# A nanobody against antibiotic biosynthesis monooxygenase

The target is antibiotic biosynthesis monooxygenase from Proteiniphilum sp. X52.

Target sequence: MAEIEVHSEQLEAYLAAAKEIQQKSLAEEPGVLCLFATQMKEDNNSFRILEIYASQEAYQHHIQTAHFQKYKQGTLHMVKSLKLQDLTPLDRETMKSIFKRMK

Starting nanobody, numbered sequentially like the target: QVQLVESGGGLVQAGDSLRLSCAASGRTFGILVMAWFRQAPGKEREFVAAIDSLAGSTYYADSVRGRFTISKDNAKNTVNLRMNSLKSEDTAIYYCAASKEVVFSDIVSAIEYNYWGQGTQVTVSS

Modelled complex:
Amino acid sequence: MAEIEVHSEQLEAYLAAAKEIQQKSLAEEPGVLCLFATQMKEDNNSFRILEIYASQEAYQHHIQTAHFQKYKQGTLHMVKSLKLQDLTPLDRETMKSIFKRMK
Amino acid sequence: QVQLVESGGGLVQAGDSLRLSCAASGRTFGILVMAWFRQAPGKEREFVAAIDSLAGSTYYADSVRGRFTISKDNAKNTVNLRMNSLKSEDTAIYYCAASKEVVFSDIVSAIEYNYWGQGTQVTVSS
């Protein structure tokens, strides 16, 4: 899970950059299983992104890609704070069915 | 729980070069920033350099800019500080630090770092 806060004057630029990296990552990296980005209703500058990778190697590959590095370098001045949390999925069987319904 | 172990400190002459290393082990996932701080006798701990683990972006104190280089070896989970043109003012205990959370405007502040090494002594004689 990524927790991101952006500077308010950079919000529109960040949303555009985040959309691009999400689309490229899912299109080009079969090891990226989920990038589910949400914006907080009470603070539109704060985001919670649930990220699911096929393996640790898939994650390491993701952060070394040109599209990730372009995103990271291009958004450095936009990001006020960042936190990464390592999480354990509770029910992997049900998780497969949840996103199937979204198409 | 992250363990940080510094190495490479020692006694050198002014104008010499030295390379410090910091190895991270334990639960290292989510480390966003690694940094070097130093503390001379009777002084507060001061920021030296930092590296963003994901982007590789580097940050330097003005007193070391152009002389010191921070780098990361992702394969070994190791951060290095190459120190060139050493001065007597560089004499200090050098500490490796890391955090899993970053406020980028505060990257130079020691309070932003949750994990610390034991330190390694660097002594520069004239």

All structures and binding outcomes here are computed predictions, not measurements.

## CDR2 and CDR1 against helix and strand

Our calculations indicate that glycine in place of the binder's Ala55 favors complex formation, and this candidate becomes the current lead. The CDR2 residue gives up packing on the target's Lys72 but keeps its backbone hydrogen bond to Gln73, while the binder's Phe104 gains contact with target Leu76. Losing the methyl group may let the loop settle more comfortably against the helix.

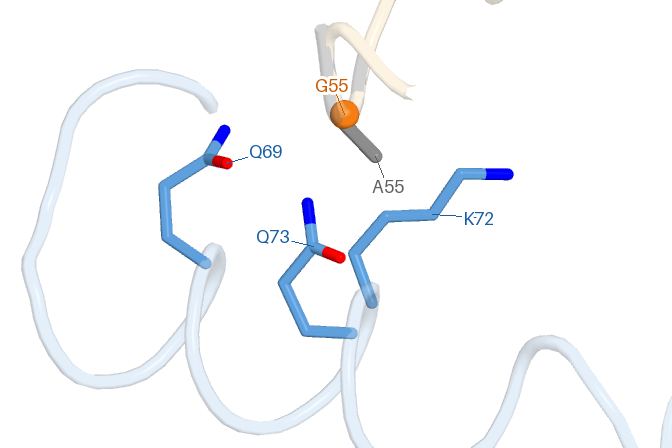
Glycine in place of Ala55 near target Gln69, Lys72 and Gln73, with the old side chain gray, the new orange and target residues blue. Throughout, dashed lines are the polar contacts of just the one model drawn; a bond that most other predictions lack is treated as absent in the text.

With phenylalanine in place of Leu32, asparagine in place of Leu54 and methionine in place of the binder's Tyr59, predicted affinity sinks far below the current lead's. No reliable pose emerges. Leu32 had rested on the target's strand at Leu82, Lys83 and Leu84, and Leu54 on its helical Ile63, Phe68 and Lys72, so two hydrophobic contacts are disturbed at once.

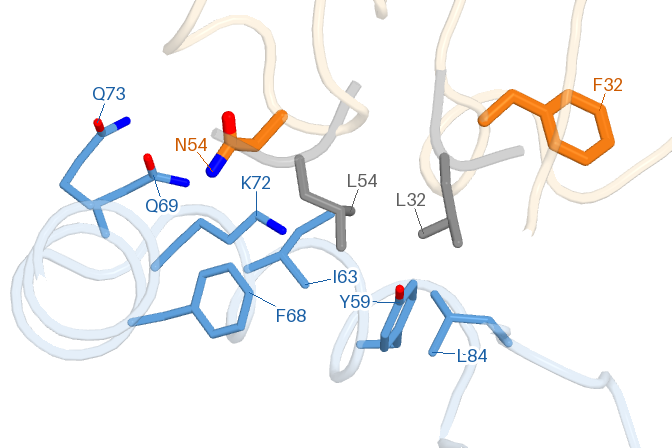
Asparagine at 54 and phenylalanine at 32, overlaid on the earlier pose near target Ile63, Phe68 and Leu84.

Carrying glycine in place of Leu32 and tyrosine in place of Gly55, the nanobody is expected to be a much weaker binder than the current lead. Position 32 loses its hold on the strand. The tyrosine reaches target Lys72 and Leu76, but the binder's Asp52 loses its salt bridge to Lys72, and Leu54 lets go of target Phe68 and Gln69.

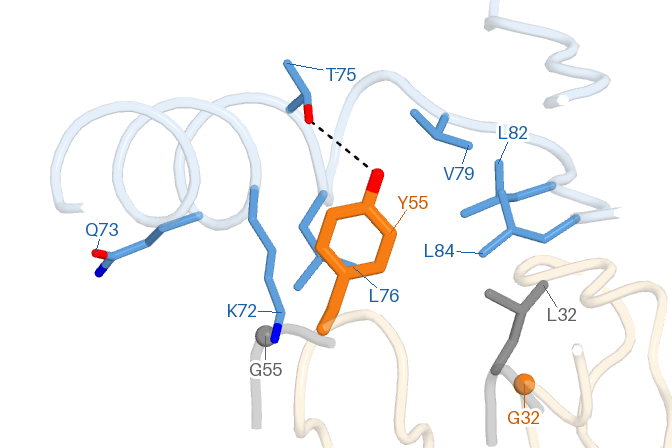
Tyrosine at 55 and glycine at 32, with target Lys72, Leu76, Leu82 and Leu84.

## Around positions 30, 54 and 57

Threonine in place of Gly30, in CDR1, is computed to be neutral toward complex formation, so the current lead stays. Glycine only grazed target Leu84, whereas threonine lies against Leu84, Gln85 and Asp86. The binder also gains a salt bridge from Arg27 to Asp86 and a backbone hydrogen bond from Lys100 to Leu84. These additions bring no evident benefit.

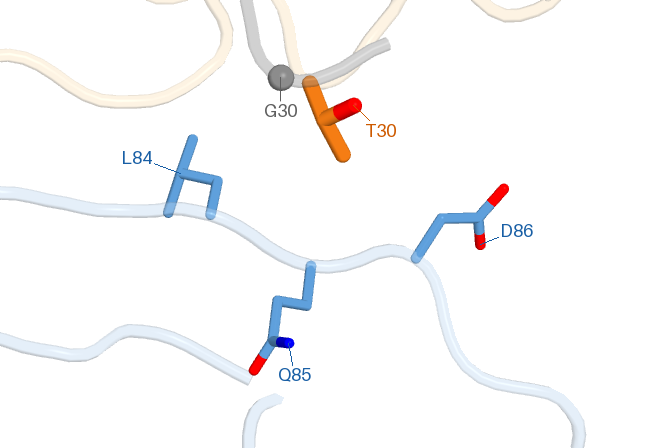
Threonine in place of Gly30 beside target Leu84, Gln85 and Asp86.

With alanine in place of Asp52, glutamine in place of Ser57 and lysine in place of Val103, modelled affinity falls below the current lead's. Gln57 gains packing on target Leu76, and position 103 still only brushes target Lys80 and Ser81. Alanine cannot keep the salt bridge to target Lys72, a plausible cost, though not tested separately.

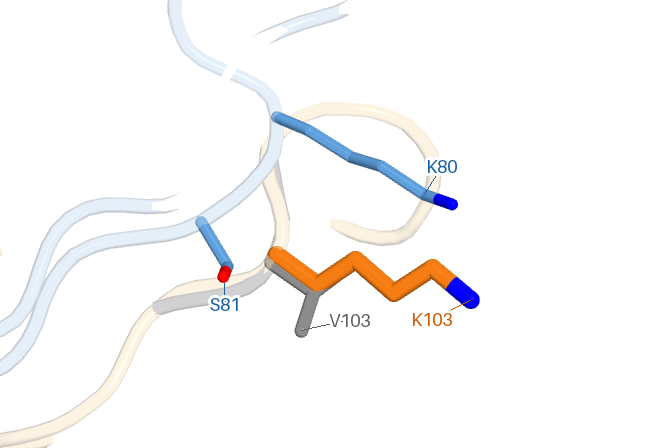
Lysine in place of Val103 near target Lys80 and Ser81.

Carrying only glutamine in place of Leu54, the nanobody is predicted to bind far more weakly than the current lead. The complex cannot be modelled with confidence. Leucine had nestled among target Ile63, Phe68 and Lys72, and a polar amide likely pays to shed water there without finding hydrogen-bonding partners.

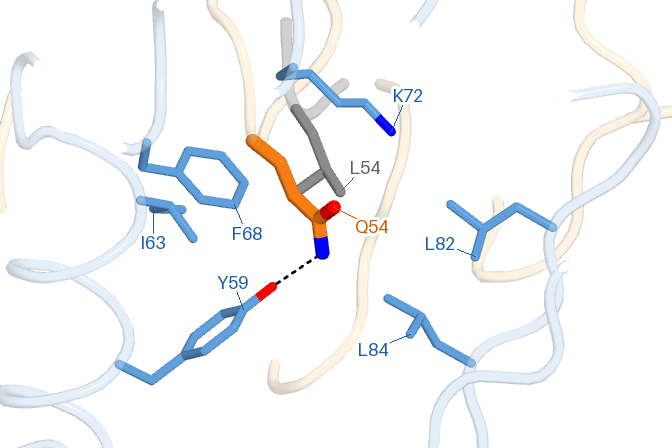
Glutamine in place of Leu54 near target Ile63, Phe68 and Lys72.

Our calculations indicate that leucine in place of Gly30 disfavors complex formation. Like threonine, it covers target Leu84, Gln85 and Asp86, and the binder's Arg27 pairs with Asp86. The Lys100 backbone bond does not appear, however, and a larger, greasy side chain may suit this partly polar spot less well.

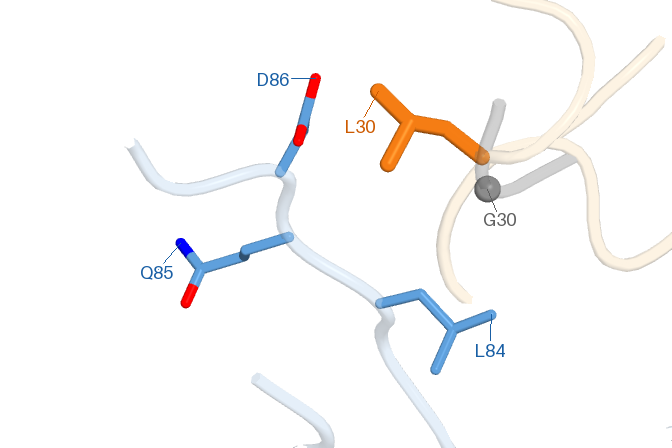
Leucine in place of Gly30 beside target Leu84, Gln85 and Asp86.

## Side-chain size and charge in CDR1 and CDR2

With tyrosine alone in place of Gly55, predicted affinity drops far below the current lead's. The ring again lies on target Lys72 and Leu76, while Asp52 loses its salt bridge and Leu54 leaves target Phe68, shifting its backbone bond from Gln69 to Lys72. Tyrosine thus suffices for the disruption seen earlier, apparently by displacing its neighbors, and the separate cost of glycine at 32 remains unknown.

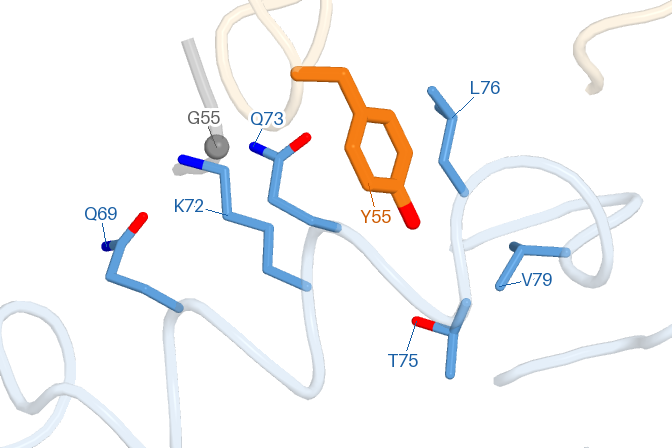
Tyrosine in place of Gly55 near target Gln69, Lys72, Gln73 and Leu76.

Carrying tryptophan in place of Leu32 and glutamine in place of its own Tyr59, the nanobody is expected to be a far weaker binder than the current lead. It finds no dependable pose. Tyr59 scarcely met target Leu76, so crowding at the target's Leu82 to Leu84 is the likelier cause, although the replacements are not separated.

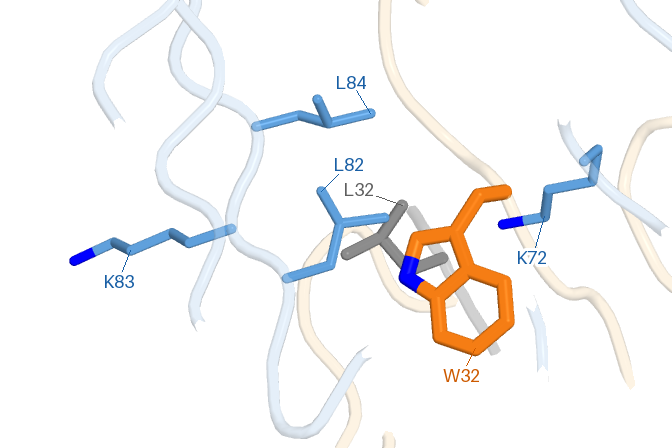
Tryptophan in place of Leu32 near target Leu82, Lys83 and Leu84.

Glutamate in place of Phe29 with aspartate in place of Ser57 is computed to strongly disfavor complex formation. The pose becomes uncertain. Phe29 had covered the target's Tyr59, Gln85 and Asp86, so glutamate may both forfeit packing and repel Asp86. The new aspartate, near target Leu76, could also contribute.

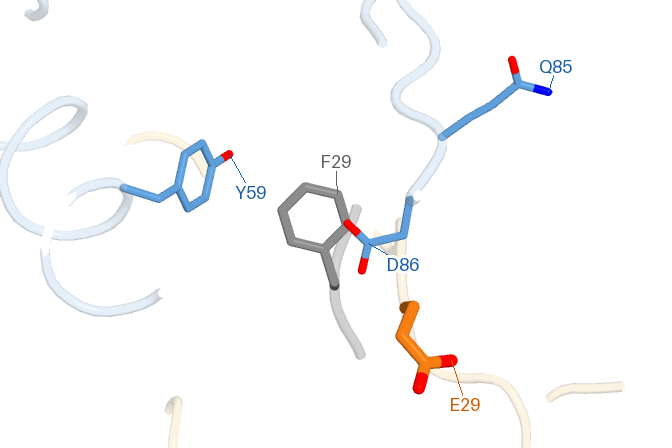
Glutamate in place of Phe29 near target Tyr59, Gln85 and Asp86.

## CDR3 and its neighboring loops

With serine in place of Gly30, alanine in place of Gly55 and tyrosine in place of Glu101, computed affinity falls below the current lead's. Ser30 hydrogen-bonds to target Asp86, and Tyr101 extends the contact with target Lys83 to Ser81 and Leu82. Yet the binder's Phe104 loses target Leu76, undoing the first candidate's gain, which suggests that restoring alanine is partly responsible.

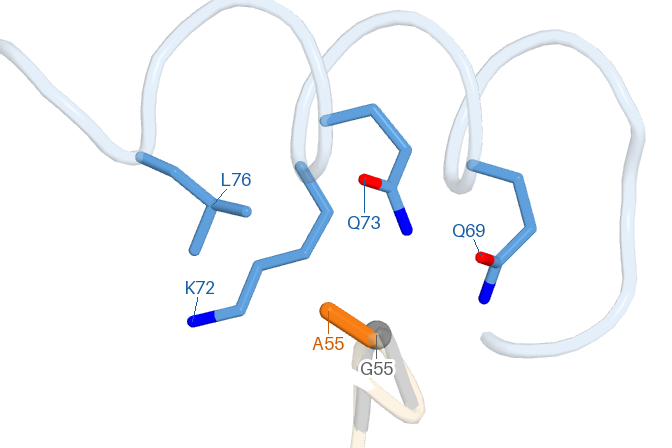
Alanine in place of Gly55 near target Lys72, Gln73 and Leu76.

Carrying alanine in place of Gly55 and arginine in place of Glu101, the nanobody is predicted to be a weaker binder than the current lead. Arginine touches target Lys83 as glutamate did, but brings like charges together. Position 55 trades its bond to target Gln73 for packing on Lys72, and the Asp52 salt bridge disappears. Either replacement could be costly.

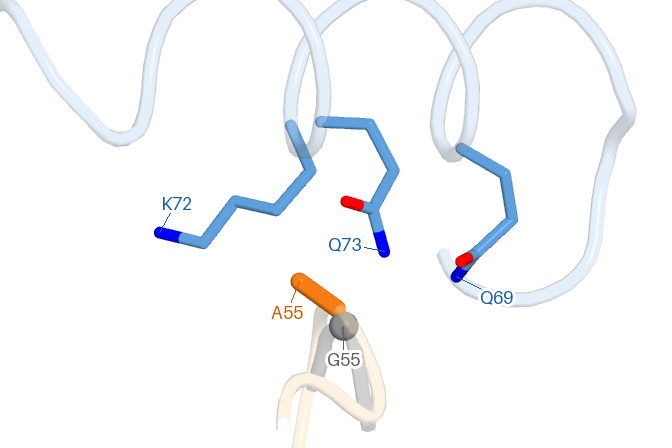
Alanine in place of Gly55 beside target Gln69, Lys72 and Gln73.

Our calculations indicate that leucine in place of Phe29, threonine in place of Gly30 and tyrosine in place of Phe104 together favor complex formation. All three enter the current lead. Leu29 keeps the target's Tyr59 and exchanges Gln85 and Asp86 for Gln56, while Thr30 covers the vacated pair and Lys100 bonds to the backbone of target Leu84. Tyr104 retains packing on target Leu76 and Val79 and the backbone bond to Lys80, adding a hydrogen bond to Lys72. Threonine alone was neutral, and the gain cannot be assigned to one replacement.

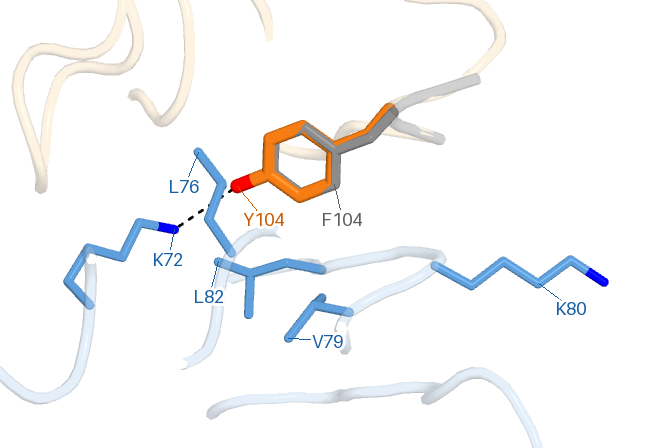
Tyrosine in place of Phe104 with target Lys72, Leu76, Val79 and Lys80.

With aspartate in place of Gly55, predicted affinity falls below that of the new current lead. Where glycine now only skims the helix, aspartate forms a salt bridge with target Lys72 and a hydrogen bond to Gln73. These attractive-looking contacts do not explain the result; the loop may simply prefer glycine's small size and flexibility.

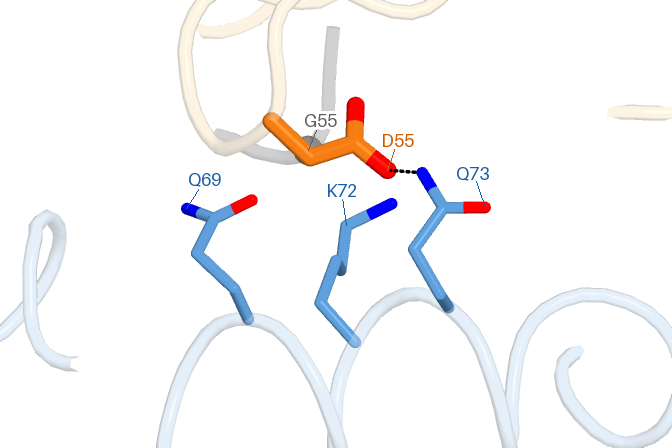
Aspartate in place of Gly55 near target Gln69, Lys72 and Gln73.

Carrying glutamate in place of Leu29, aspartate in place of Leu32 and asparagine in place of Gly55, the nanobody is expected to be a much weaker binder than the current lead. No convincing pose remains. Charges replace the leucines that met the target's Tyr59 and Leu82 to Leu84, plausibly removing hydrophobic support, while position 55 again acquires a side chain.

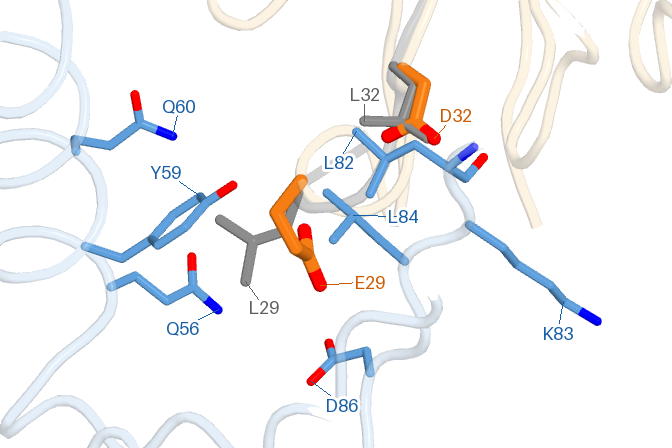
Aspartate at 32 and glutamate at 29, overlaid on the earlier pose near target Tyr59, Leu82 and Leu84.

Threonine in place of Ser57 with arginine in place of Glu112 is computed to favor complex formation, and both join the current lead. Threonine's extra methyl may explain its firmer contact with target Leu76. The binder's Val102 gains packing on target Leu82, although Glu101 loses a salt bridge to Lys83. Position 112 makes no lasting target contact before or after, so any contribution is presumably indirect.

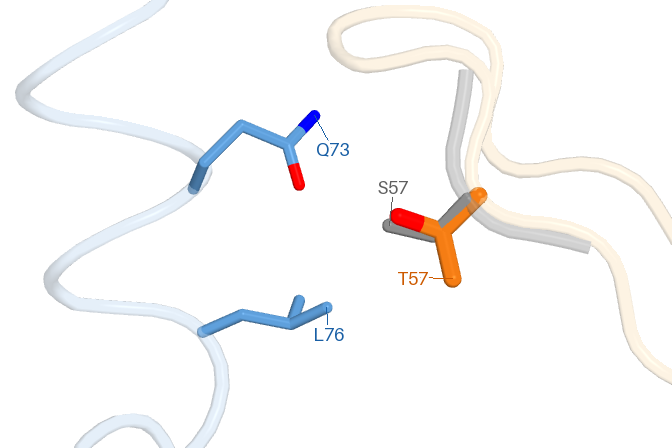
Threonine in place of Ser57 near target Gln73 and Leu76.

With aspartate in place of Tyr104, modelled affinity sinks far below the current lead's. The backbone bond to target Lys80 survives and others form nearby, but the ring's contacts with Lys72, Leu76 and Val79 vanish. Lys100 also loses its bond to target Leu84, and Val102 its packing on Leu82. Backbone pairing apparently cannot make up for the ring.

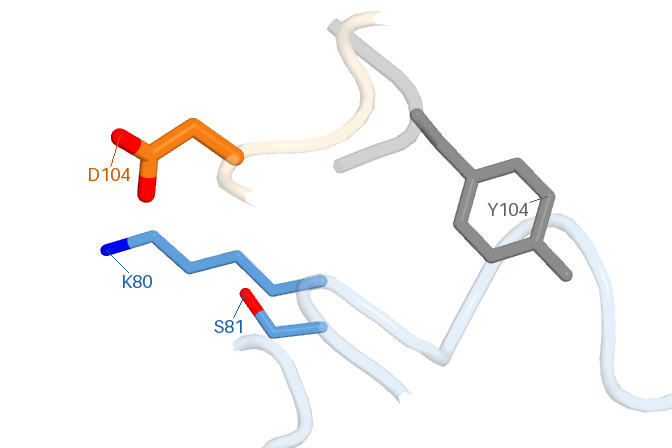
Aspartate in place of Tyr104 near target Lys80 and Ser81, with the old binder overlaid on the new pose.

## The whole interface

The best design carries Leu29, Thr30, Gly55, Thr57, Tyr104 and Arg112. It is predicted to bind far better than the starting nanobody, with a confidently modelled interface.

Final sequence: QVQLVESGGGLVQAGDSLRLSCAASGRTLTILVMAWFRQAPGKEREFVAAIDSLGGTTYYADSVRGRFTISKDNAKNTVNLRMNSLKSEDTAIYYCAASKEVVYSDIVSAIRYNYWGQGTQVTVSS

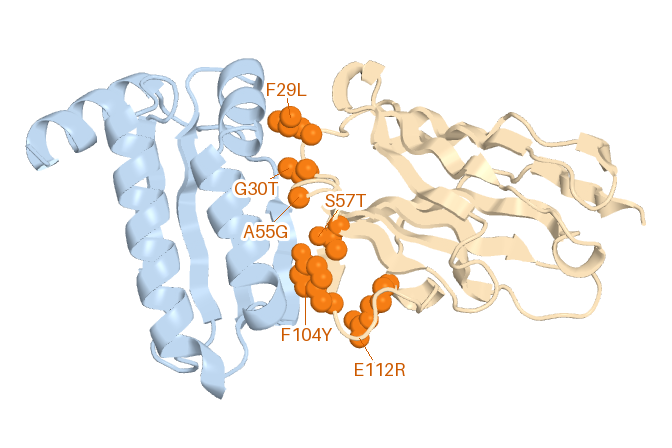
The final complex, with the target pale blue, the binder pale orange and side chains that differ from the start as orange spheres.

The predictions favor hydrophobic anchors supported by backbone pairing. The clearest preferences are leucine at binder position 54 against target Ile63 and Phe68, an aromatic ring at 104 over target Leu76 and Val79, and glycine at 55. In CDR3, binder residues 100, 102 and 104 pair with the target's strand backbone at Leu84, Leu82 and Lys80.

Evidence from combined replacements also favors leucine at 32, a hydrophobic residue at 29, aspartate at 52 to meet target Lys72, and threonine at 57. Position 30 accommodates threonine better than leucine.

The calculations argue against polar or charged replacements at the hydrophobic anchors, any tested side chain at 55, and, less certainly, large rings at 32. Extra contacts alone are a poor guide, especially when they displace existing ones.